The target is SIMPL domain-containing protein.

Target sequence: MWRVAVLAILVGIGLTARASAQDTPRLISVTGEGQVEVAPDMAIITLGVTHEAKNAQDAMAEVSKAVTGILTRLGETGIENRDIQTSRFSLNPVWSNRNSSNGNRAEITGFSASNAVSVRVRDLSVLGAVLTQVVQDGANDFNGLQFALQDPEPLMETARTRAVQDAMAKAQQMAAAAGVTLGAVQSIAEHSGRNQPVMMERAMMSDSSIPIAEGEVSISASVSMEFAIEN

Starting minibinder sequence: SNEVVFEIELSKSREVRFMQILAVVLDVIDFSLKYGSDINIFVEGNILYLYVLKRREKPWRKLYEKLKILVKKIQEANS

Predicted structure:
């Protein structure tokens, strides 16, 4: 409330008109967009291992054994350790059915343990075989498949270049249409935010807390540019 | 609007659901390798989601028609 009172006083004085009259160059402002579409060269498979047992220690031991077997087999097929991630271990009670007609209360009858394994597959030609192998080794749940690029940075550089070129073309067209000469670049600002896919947000909200690397198949960049107008 | 999403309802039975998922995932992998398609798969509860990133290149319309055929085949197999 005190801030509103200060603004009202300042607006009522002619000094605000002088501040708005400072030397601002004449500018053309544009947004340019660049995009590179490339076939994916990598995939991320996320599979789960879930086991139930009467006691928690046995359920956890069964999951740990299966996950260890999967990790060992993946290593034998040549998948590097940095391309394999395990998720947070999950342990949940199993409840008996409630039956209000008998007056029975729900009771814990066992435990369900879960873990997930995420695998980066850098040779897409073996993706189906890797999936089949992990299932044979004990994976019994599925969380997702994402296609991705192993090295998006050179493609991002290309996308940025195309975005700048697009902005320059737009500015030149606008200058020509307005009968003015396009001058020097005054500013360049990249819109650096990358939106997460809706699928990623749902995965983070589900019972599965699996860390999944964001995959990108279409690389885009957006830049805002300002150009001087010359006489 | 850069994505197309298909939803496939799965069995309530855990064992049948997992077998349905495996069949779908293998079909999608094969499709993606043949056509260079950007299909991500996510499963939540009894629904399998196919998230397809829309490409701006000229072949997108032909690819989309092939995708519709794949999805229809999958939906019929899971009905």
């Amino acid at each position: 409330m005190w801030r509103v009172a200060v603004l009202a006083i300042l607006v009522g004085i002619g000094l605000t008109a002088r501040a708005s009259a400072q030397d601002t160059p004449r500018l053309i402002s544009v947004t340019g967009e660049g995009q590179v579409e490339v076939a994916p060269d990598m995939a991320i498979i996320t599979l789960g291992v879930t086991h139930e047992a009467k006691n928690a220690q046995d359920a956890m031991a069964e999951v740990s054994k299966a996950v260890t077997g999967i990790l060992t087999r993946l290593g034998e097929t040549g998948i590097e350790n940095r391309d394999i991630q395990t998720s947070r271990f999950s342990l949940n009670p199993v409840w008996s059915n409630r039956n209000s007609s008998n007056g029975n209360r729900a009771e814990i009858t066992g435990f369900s343990a879960s873990n997930a394994v995420s695998v980066r597959v850098r040779d897409l030609s073996v993706l189906g075989a890797v999936l089949t192998q992990v299932v044979q080794d004990g994976a019994n749940d599925f969380n997702g498949l994402q296609f991705a690029l192993q090295d998006p940075e050179p493609l991002m550089e290309t996308a940025r270049t195309r975005a700048v070129q697009d902005a320059m073309a737009k500015a030149q067209q606008m200058a020509a249409a307005a009968g003015v000469t396009l001058g020097a670049v005054q500013s360049i600002a990249e819109h650096s935010g990358r939106n997460q896919p809706v699928m990623m947000e749902r995965a983070m909200m589900s019972d599965s807390s699996i860390p999944i690397a964001e995959g990108e198949v279409s690389i885009s960049a957006s830049v805002s540019m300002e150009f001087a107008i010359e006489n | 609007s850069n994505e197309v999403v298909f939803e496939i309802e799965l069995s309530k039975s855990r064992e049948v659901r997992f077998m349905q998922i495996l069949a779908v995932v293998l079909d999608v992998i094969d499709f993606s390798l043949k056509y260079g398609s950007d299909i991500n798969i996510f499963v939540e509860g009894n629904i399998l989601y196919l998230y397809v990133l829309k490409r701006r290149e000229k072949p997108w319309r032909k690819l989309y028609e092939k995708l519709k055929i794949l999805v229809k085949k999958i939906q019929e197999a899971n009905s």

All structures here are computer models, and the effects on binding are predicted from them rather than measured.

## Mutant 1: I41V

Binder Ile41, on strand 2, rests against target Phe142 and Leu145 and hydrogen-bonds to Leu145, backbone to backbone. I41V is annotated as affinity-enhancing in the prediction, and this mutant becomes the incumbent, the design that subsequent replacements build on and are compared with.

Valine keeps the same contacts with one carbon fewer, so it may simply fit better where the strands meet. Elsewhere, a close approach of like charges, binder Glu57 and target Glu37, disappears.

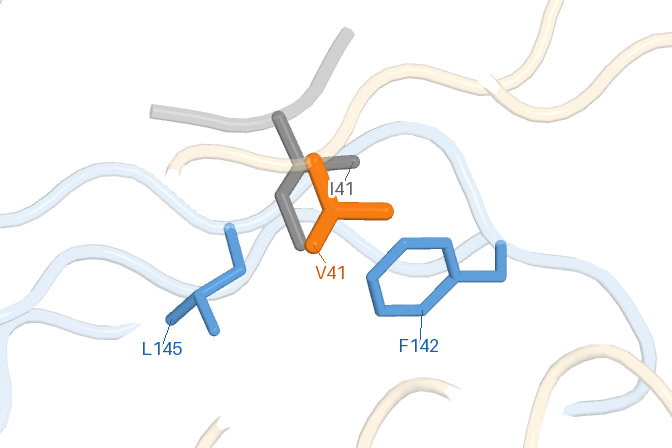
I41V beside target Phe142 and Leu145, with the old side chain gray, the new one orange and target residues blue. In every panel, a dashed line is a polar contact in that particular model; a bond that most other predictions lack is treated as absent in the text.

## Mutant 2: Y51W

On binder strand 3, Tyr51 lies along target Pro211, Ile212 and Ala213 and hydrogen-bonds to the Pro211 backbone. When Y51W is modeled, the complex is about as stable as before, and the incumbent stays.

The binder shifts, and tryptophan finds no lasting contact. The tyrosine's interactions may be dispensable, or offset by a new backbone hydrogen bond from binder Arg56 to target Glu37.

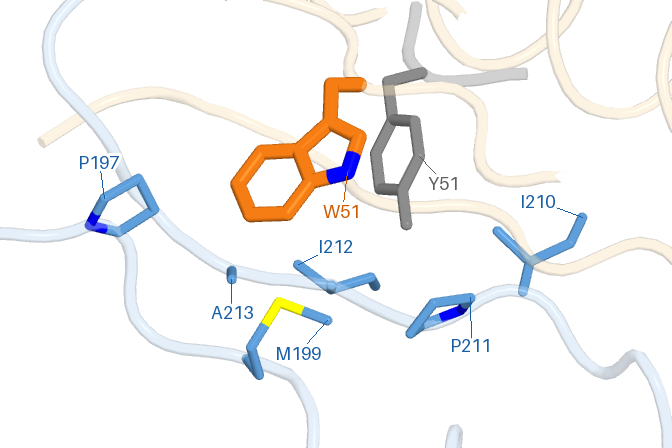
Y51W with nearby target residues, including Pro211, Ile212 and Ala213.

## Mutant 3: I21L

Ile21, in binder helix 1, leans on target Phe142. If I21L is built in, the target is expected to find the binder a far looser partner, so the replacement is dropped.

Leucine still reaches Phe142, but the binder repositions: its Asp38 leaves target Pro40, while its Ser37 meets Pro40 and Phe147. Different branching may disturb how the helix sits, though the contacts alone do not explain so large a loss.

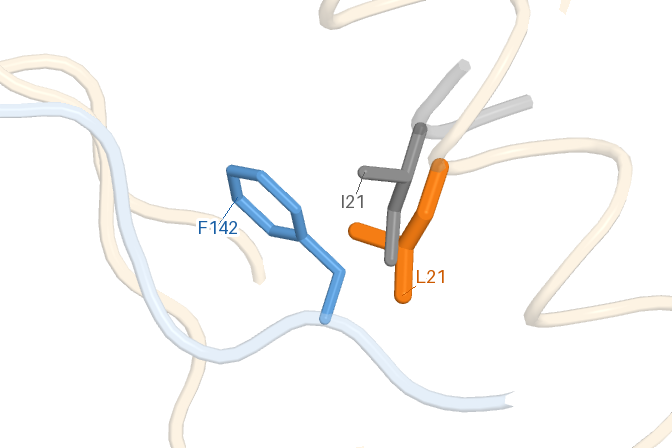
I21L next to target Phe142.

## Mutant 4: R14N and F42W

Binder Arg14, in helix 1, forms a salt bridge with target Glu52, while binder Phe42, on strand 2, grazes target Asn143 and Gly144. Compared with the incumbent, R14N with F42W produces looser predicted binding, and neither is kept.

The short, neutral asparagine has no stable partner, and tryptophan makes only the same marginal contact as phenylalanine. Losing the salt bridge is a plausible cause, but the effects of the two replacements cannot be separated.

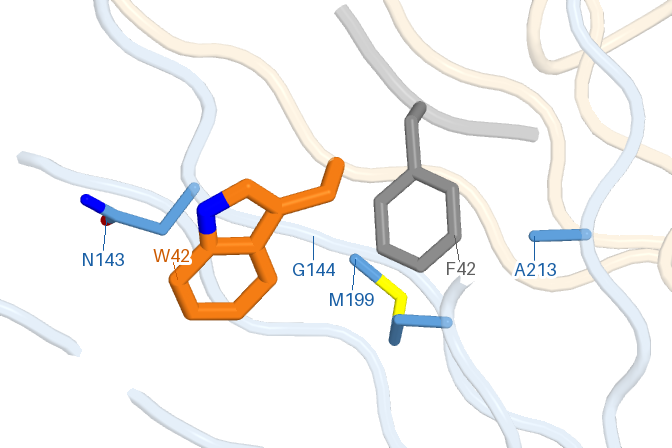
F42W with target Asn143, Gly144, Met199 and Ala213.

## Mutant 5: R14K and L33Q

Both replacements fall in binder helix 1, where Arg14 pairs with target Glu52 and Leu33 touches target Leu124. For R14K with L33Q, the computed binding verdict is neutral, and the incumbent is unchanged.

In a shifted pose, lysine preserves the salt bridge and glutamine hydrogen-bonds to the Leu124 backbone. Retaining the charge while trading a hydrophobic contact for a polar one seems to be a roughly even exchange.

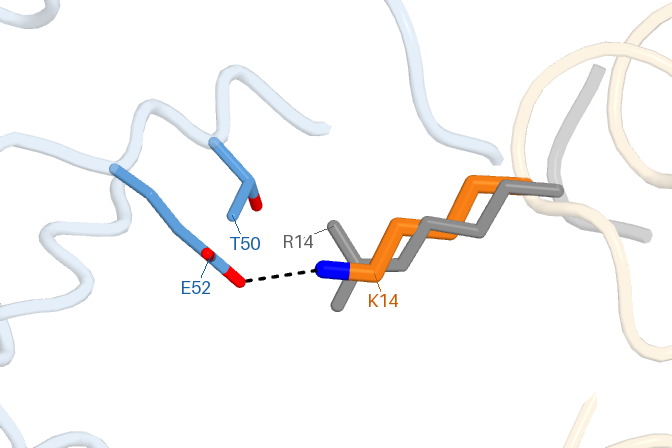
R14K near target Thr50 and Glu52.

## Mutant 6: V25N and Y51F

Val25 of binder helix 1 nestles against target Leu131 and Phe142, and binder Tyr51 contacts the target from Pro211 to Ala213. V25N with Y51F leaves a much weaker binder in the prediction, and both are discarded.

The model gives no reliable bound arrangement, so new contacts cannot be assigned. A polar amide would probably be costly to bury against leucine and phenylalanine, but removing the tyrosine hydroxyl may also contribute.

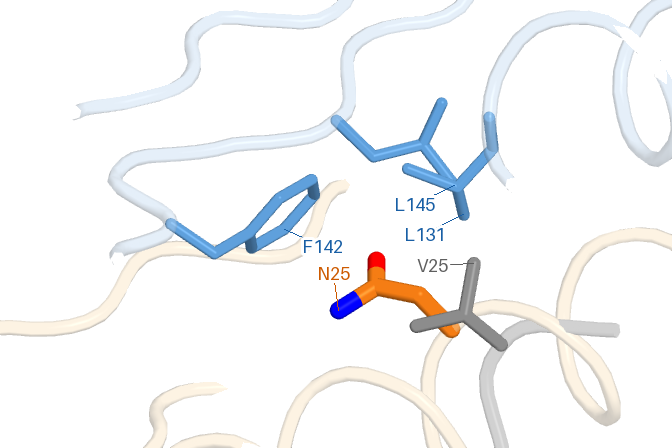
V25N with target Leu131, Phe142 and Leu145.

## Mutant 7: R14W and R55K

Binder Arg14 supplies the salt bridge to target Glu52, whereas Arg55, in a binder loop, only brushes target Glu37, Val38, Ala39 and Val217. The predicted annotation for R14W with R55K is affinity-reducing, so the incumbent stands.

Tryptophan lies against target Asp141 in place of the salt bridge, and Lys55 makes no persistent contact. Together with mutants 4 and 5, this suggests that position 14 benefits from a positive charge, although each of these mutants carries a second replacement.

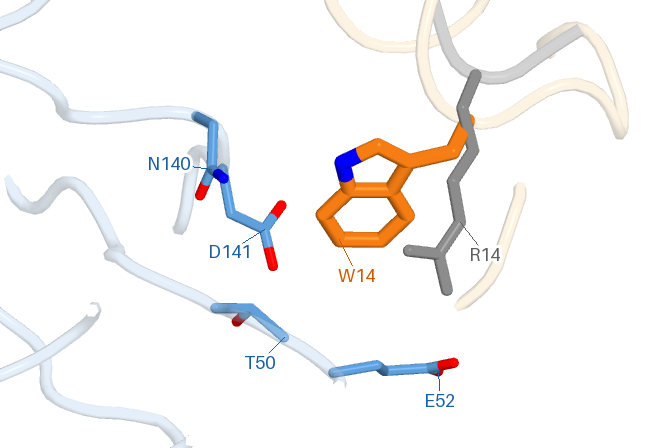
R14W among target Thr50, Glu52, Asn140 and Asp141.

## Mutant 8: V41F

Binder Val41 sits against target Phe142 and Leu145, with its backbone bonded to that of Leu145. When V41F is modeled, the complex is greatly destabilized, and valine stays.

The binder can no longer be placed on the target with confidence. An aromatic ring is probably too bulky to let the strands pair, in line with the preference for valine over isoleucine.

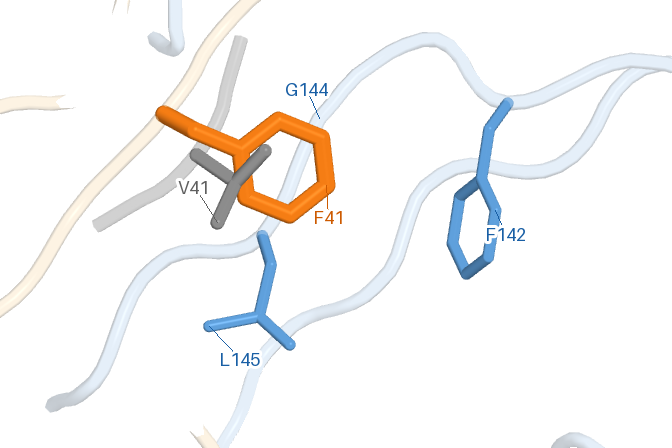
V41F with target Phe142, Gly144 and Leu145.

## Mutant 9: N40T

Asn40, on binder strand 2, contacts target Gln146 and hydrogen-bonds to the backbone of target Phe147. With N40T engineered in, the target is predicted to find the binder a looser partner, and the incumbent remains.

Threonine still touches Gln146 but loses the hydrogen bond, perhaps because its hydroxyl has less reach than the amide. The binder also moves, and its Asp38 loses contact with target Pro40.

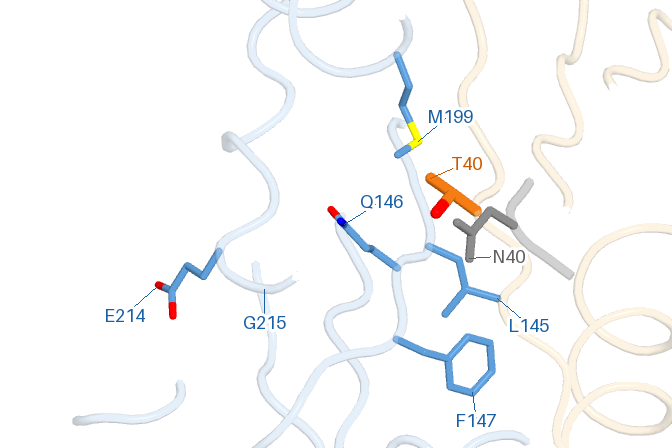
N40T with surrounding target residues, including Leu145, Gln146 and Phe147.

## Mutant 10: N40T and V43S

Binder Asn40, which bonds to the target Phe147 backbone, is replaced along with Val43, a residue of the same strand that touches target Phe142 and pairs with the Asn143 backbone. Against the incumbent, N40T with V43S produces roughly equivalent predicted binding, and neither is adopted.

Thr40 only skims target Leu145 and Gln146. Ser43 keeps the strand pairing and adds a hydrogen bond to the Phe142 backbone, while a shift brings binder Phe18 and Leu48 onto Phe142. Since N40T alone is unfavorable, serine appears to compensate, though its effect alongside Asn40 is unknown.

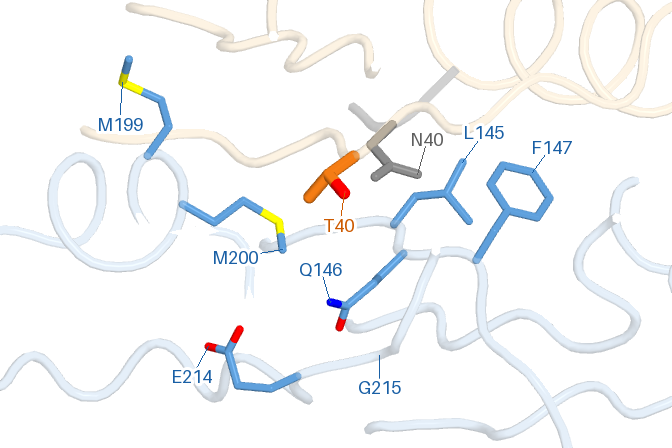
N40T in the double mutant, with target residues including Leu145, Gln146 and Phe147.

## Mutant 11: E44D

Glu44, on binder strand 2, has no consistent contact with the target. Looking at E44D, the predicted binding verdict is neutral, so glutamate is retained.

Aspartate finds no partner either. Shortening an unengaged side chain without changing its charge probably makes little difference to the interface.

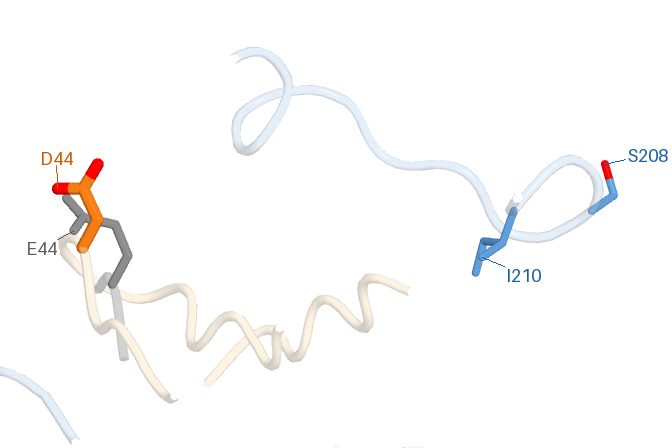
E44D with target Ser208 and Ile210.

## Mutant 12: V41L

This replacement puts leucine at binder position 41, where valine meets target Phe142 and Leu145. V41L is predicted to leave the design a weaker binder and is not carried forward.

Leucine keeps those contacts and the backbone hydrogen bond, but the pose changes. With valine ahead of isoleucine, leucine and phenylalanine, the site seems to have limited room. Valine's branching at the beta carbon also suits a strand.

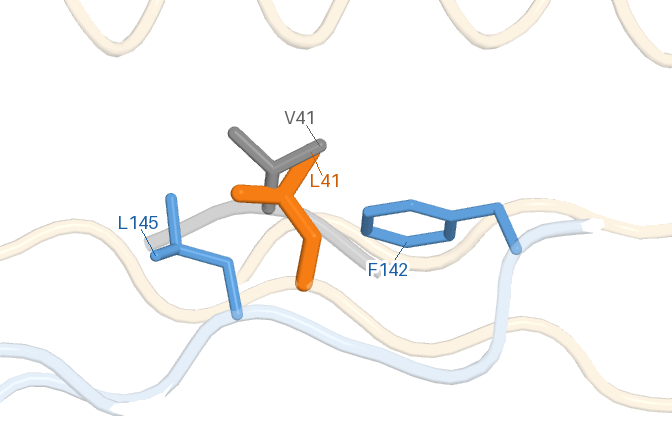
V41L against target Phe142 and Leu145.

## Mutant 13: I29L and D38E

Ile29, in binder helix 1, contacts Leu127 and Gly128 on a target helix, and Asp38, in a binder loop, rests on target Pro40. The prediction marks I29L with D38E as strongly affinity-reducing, and the incumbent holds.

Leucine exchanges Gly128 for target Leu145, glutamate reaches target Phe147 and Val217 as well as Pro40, and binder Leu33 loses target Leu124. Disturbed helix packing or a carboxylate pressed onto a nonpolar surface could each be responsible.

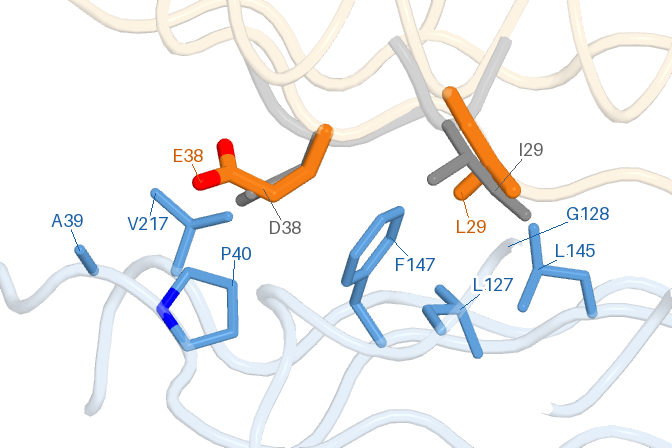
I29L and D38E with target residues including Pro40, Leu127, Gly128, Leu145, Phe147 and Val217.

## Mutant 14: E3D and D38Y

Both positions lie in binder loops, with Glu3 lightly touching target Ile212 and Ala213 and Asp38 meeting target Pro40. When E3D and D38Y are modeled together, the complex is stabilized, and this mutant becomes the incumbent.

The pose shifts, with Tyr38 lying against target Pro40 and Phe147 and Asp3 just grazing target Ala213 and Gly215. An aromatic ring plausibly suits proline and phenylalanine better than a carboxylate does, but neither replacement is tested alone, so the gain belongs to the pair.

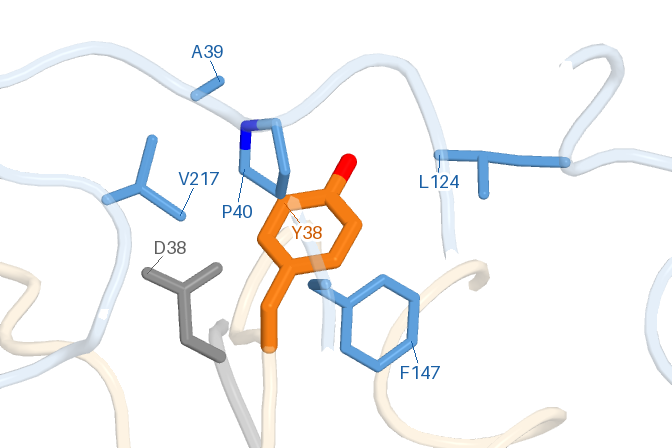
D38Y with target Ala39, Pro40, Leu124, Phe147 and Val217.

## Mutant 15: F18M

Phe18, in binder helix 1, covers target Val135, Ala139, Asn140 and Asp141. If F18M is introduced, the target is expected to find the binder an essentially unchanged partner, and phenylalanine stays.

As the binder adjusts, methionine gives up Ala139 and picks up target Phe142. A large, flexible hydrophobic side chain can apparently fill this spot about as well as the ring.

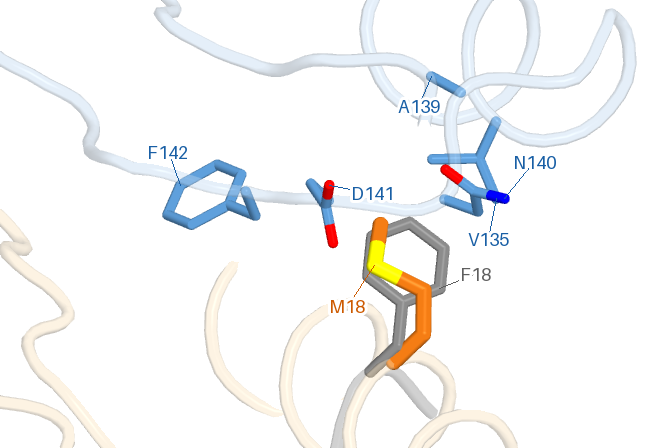
F18M among target Val135, Ala139, Asn140, Asp141 and Phe142.

## What the target wants

The best design is mutant 14, which carries E3D, D38Y and I41V. It is predicted to bind far better than the starting design, and its interface is modeled with confidence.

Final sequence: SNDVVFEIELSKSREVRFMQILAVVLDVIDFSLKYGSYINVFVEGNILYLYVLKRREKPWRKLYEKLKILVKKIQEANS

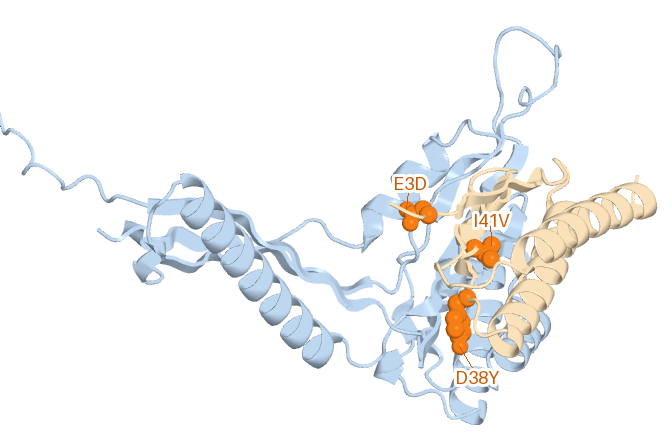
The whole final complex, with the target pale blue, the binder pale orange and side chains that differ from the start as orange spheres.

The predictions favor a hydrophobic face on binder helix 1. Its Phe18, Ile21, Leu22, Val25, Leu26, Ile29 and Leu33 cover a target surface that includes Leu124, Leu127, Leu131, Val135, Phe142 and Leu145. Methionine is tolerated at binder position 18, and glutamine appears acceptable at 33. Position 14 seems to prefer arginine or lysine, although in the final model Arg14 hydrogen-bonds to target Thr50 and Asn140 instead of pairing with Glu52.

Binder strand 2 pairs with the target backbone through positions 41 and 43. The models favor compact valine at 41 and asparagine at 40, where threonine breaks even when accompanied by Ser43. Nearby, binder Tyr38 is favored against target Pro40 and Phe147, at least together with Asp3.

The predictions argue against leucine at binder position 21, side chains larger than valine at 41, and threonine alone at 40. On the less direct evidence of paired replacements, they also discourage a polar residue at 25, an uncharged one at 14, and Leu29 combined with Glu38.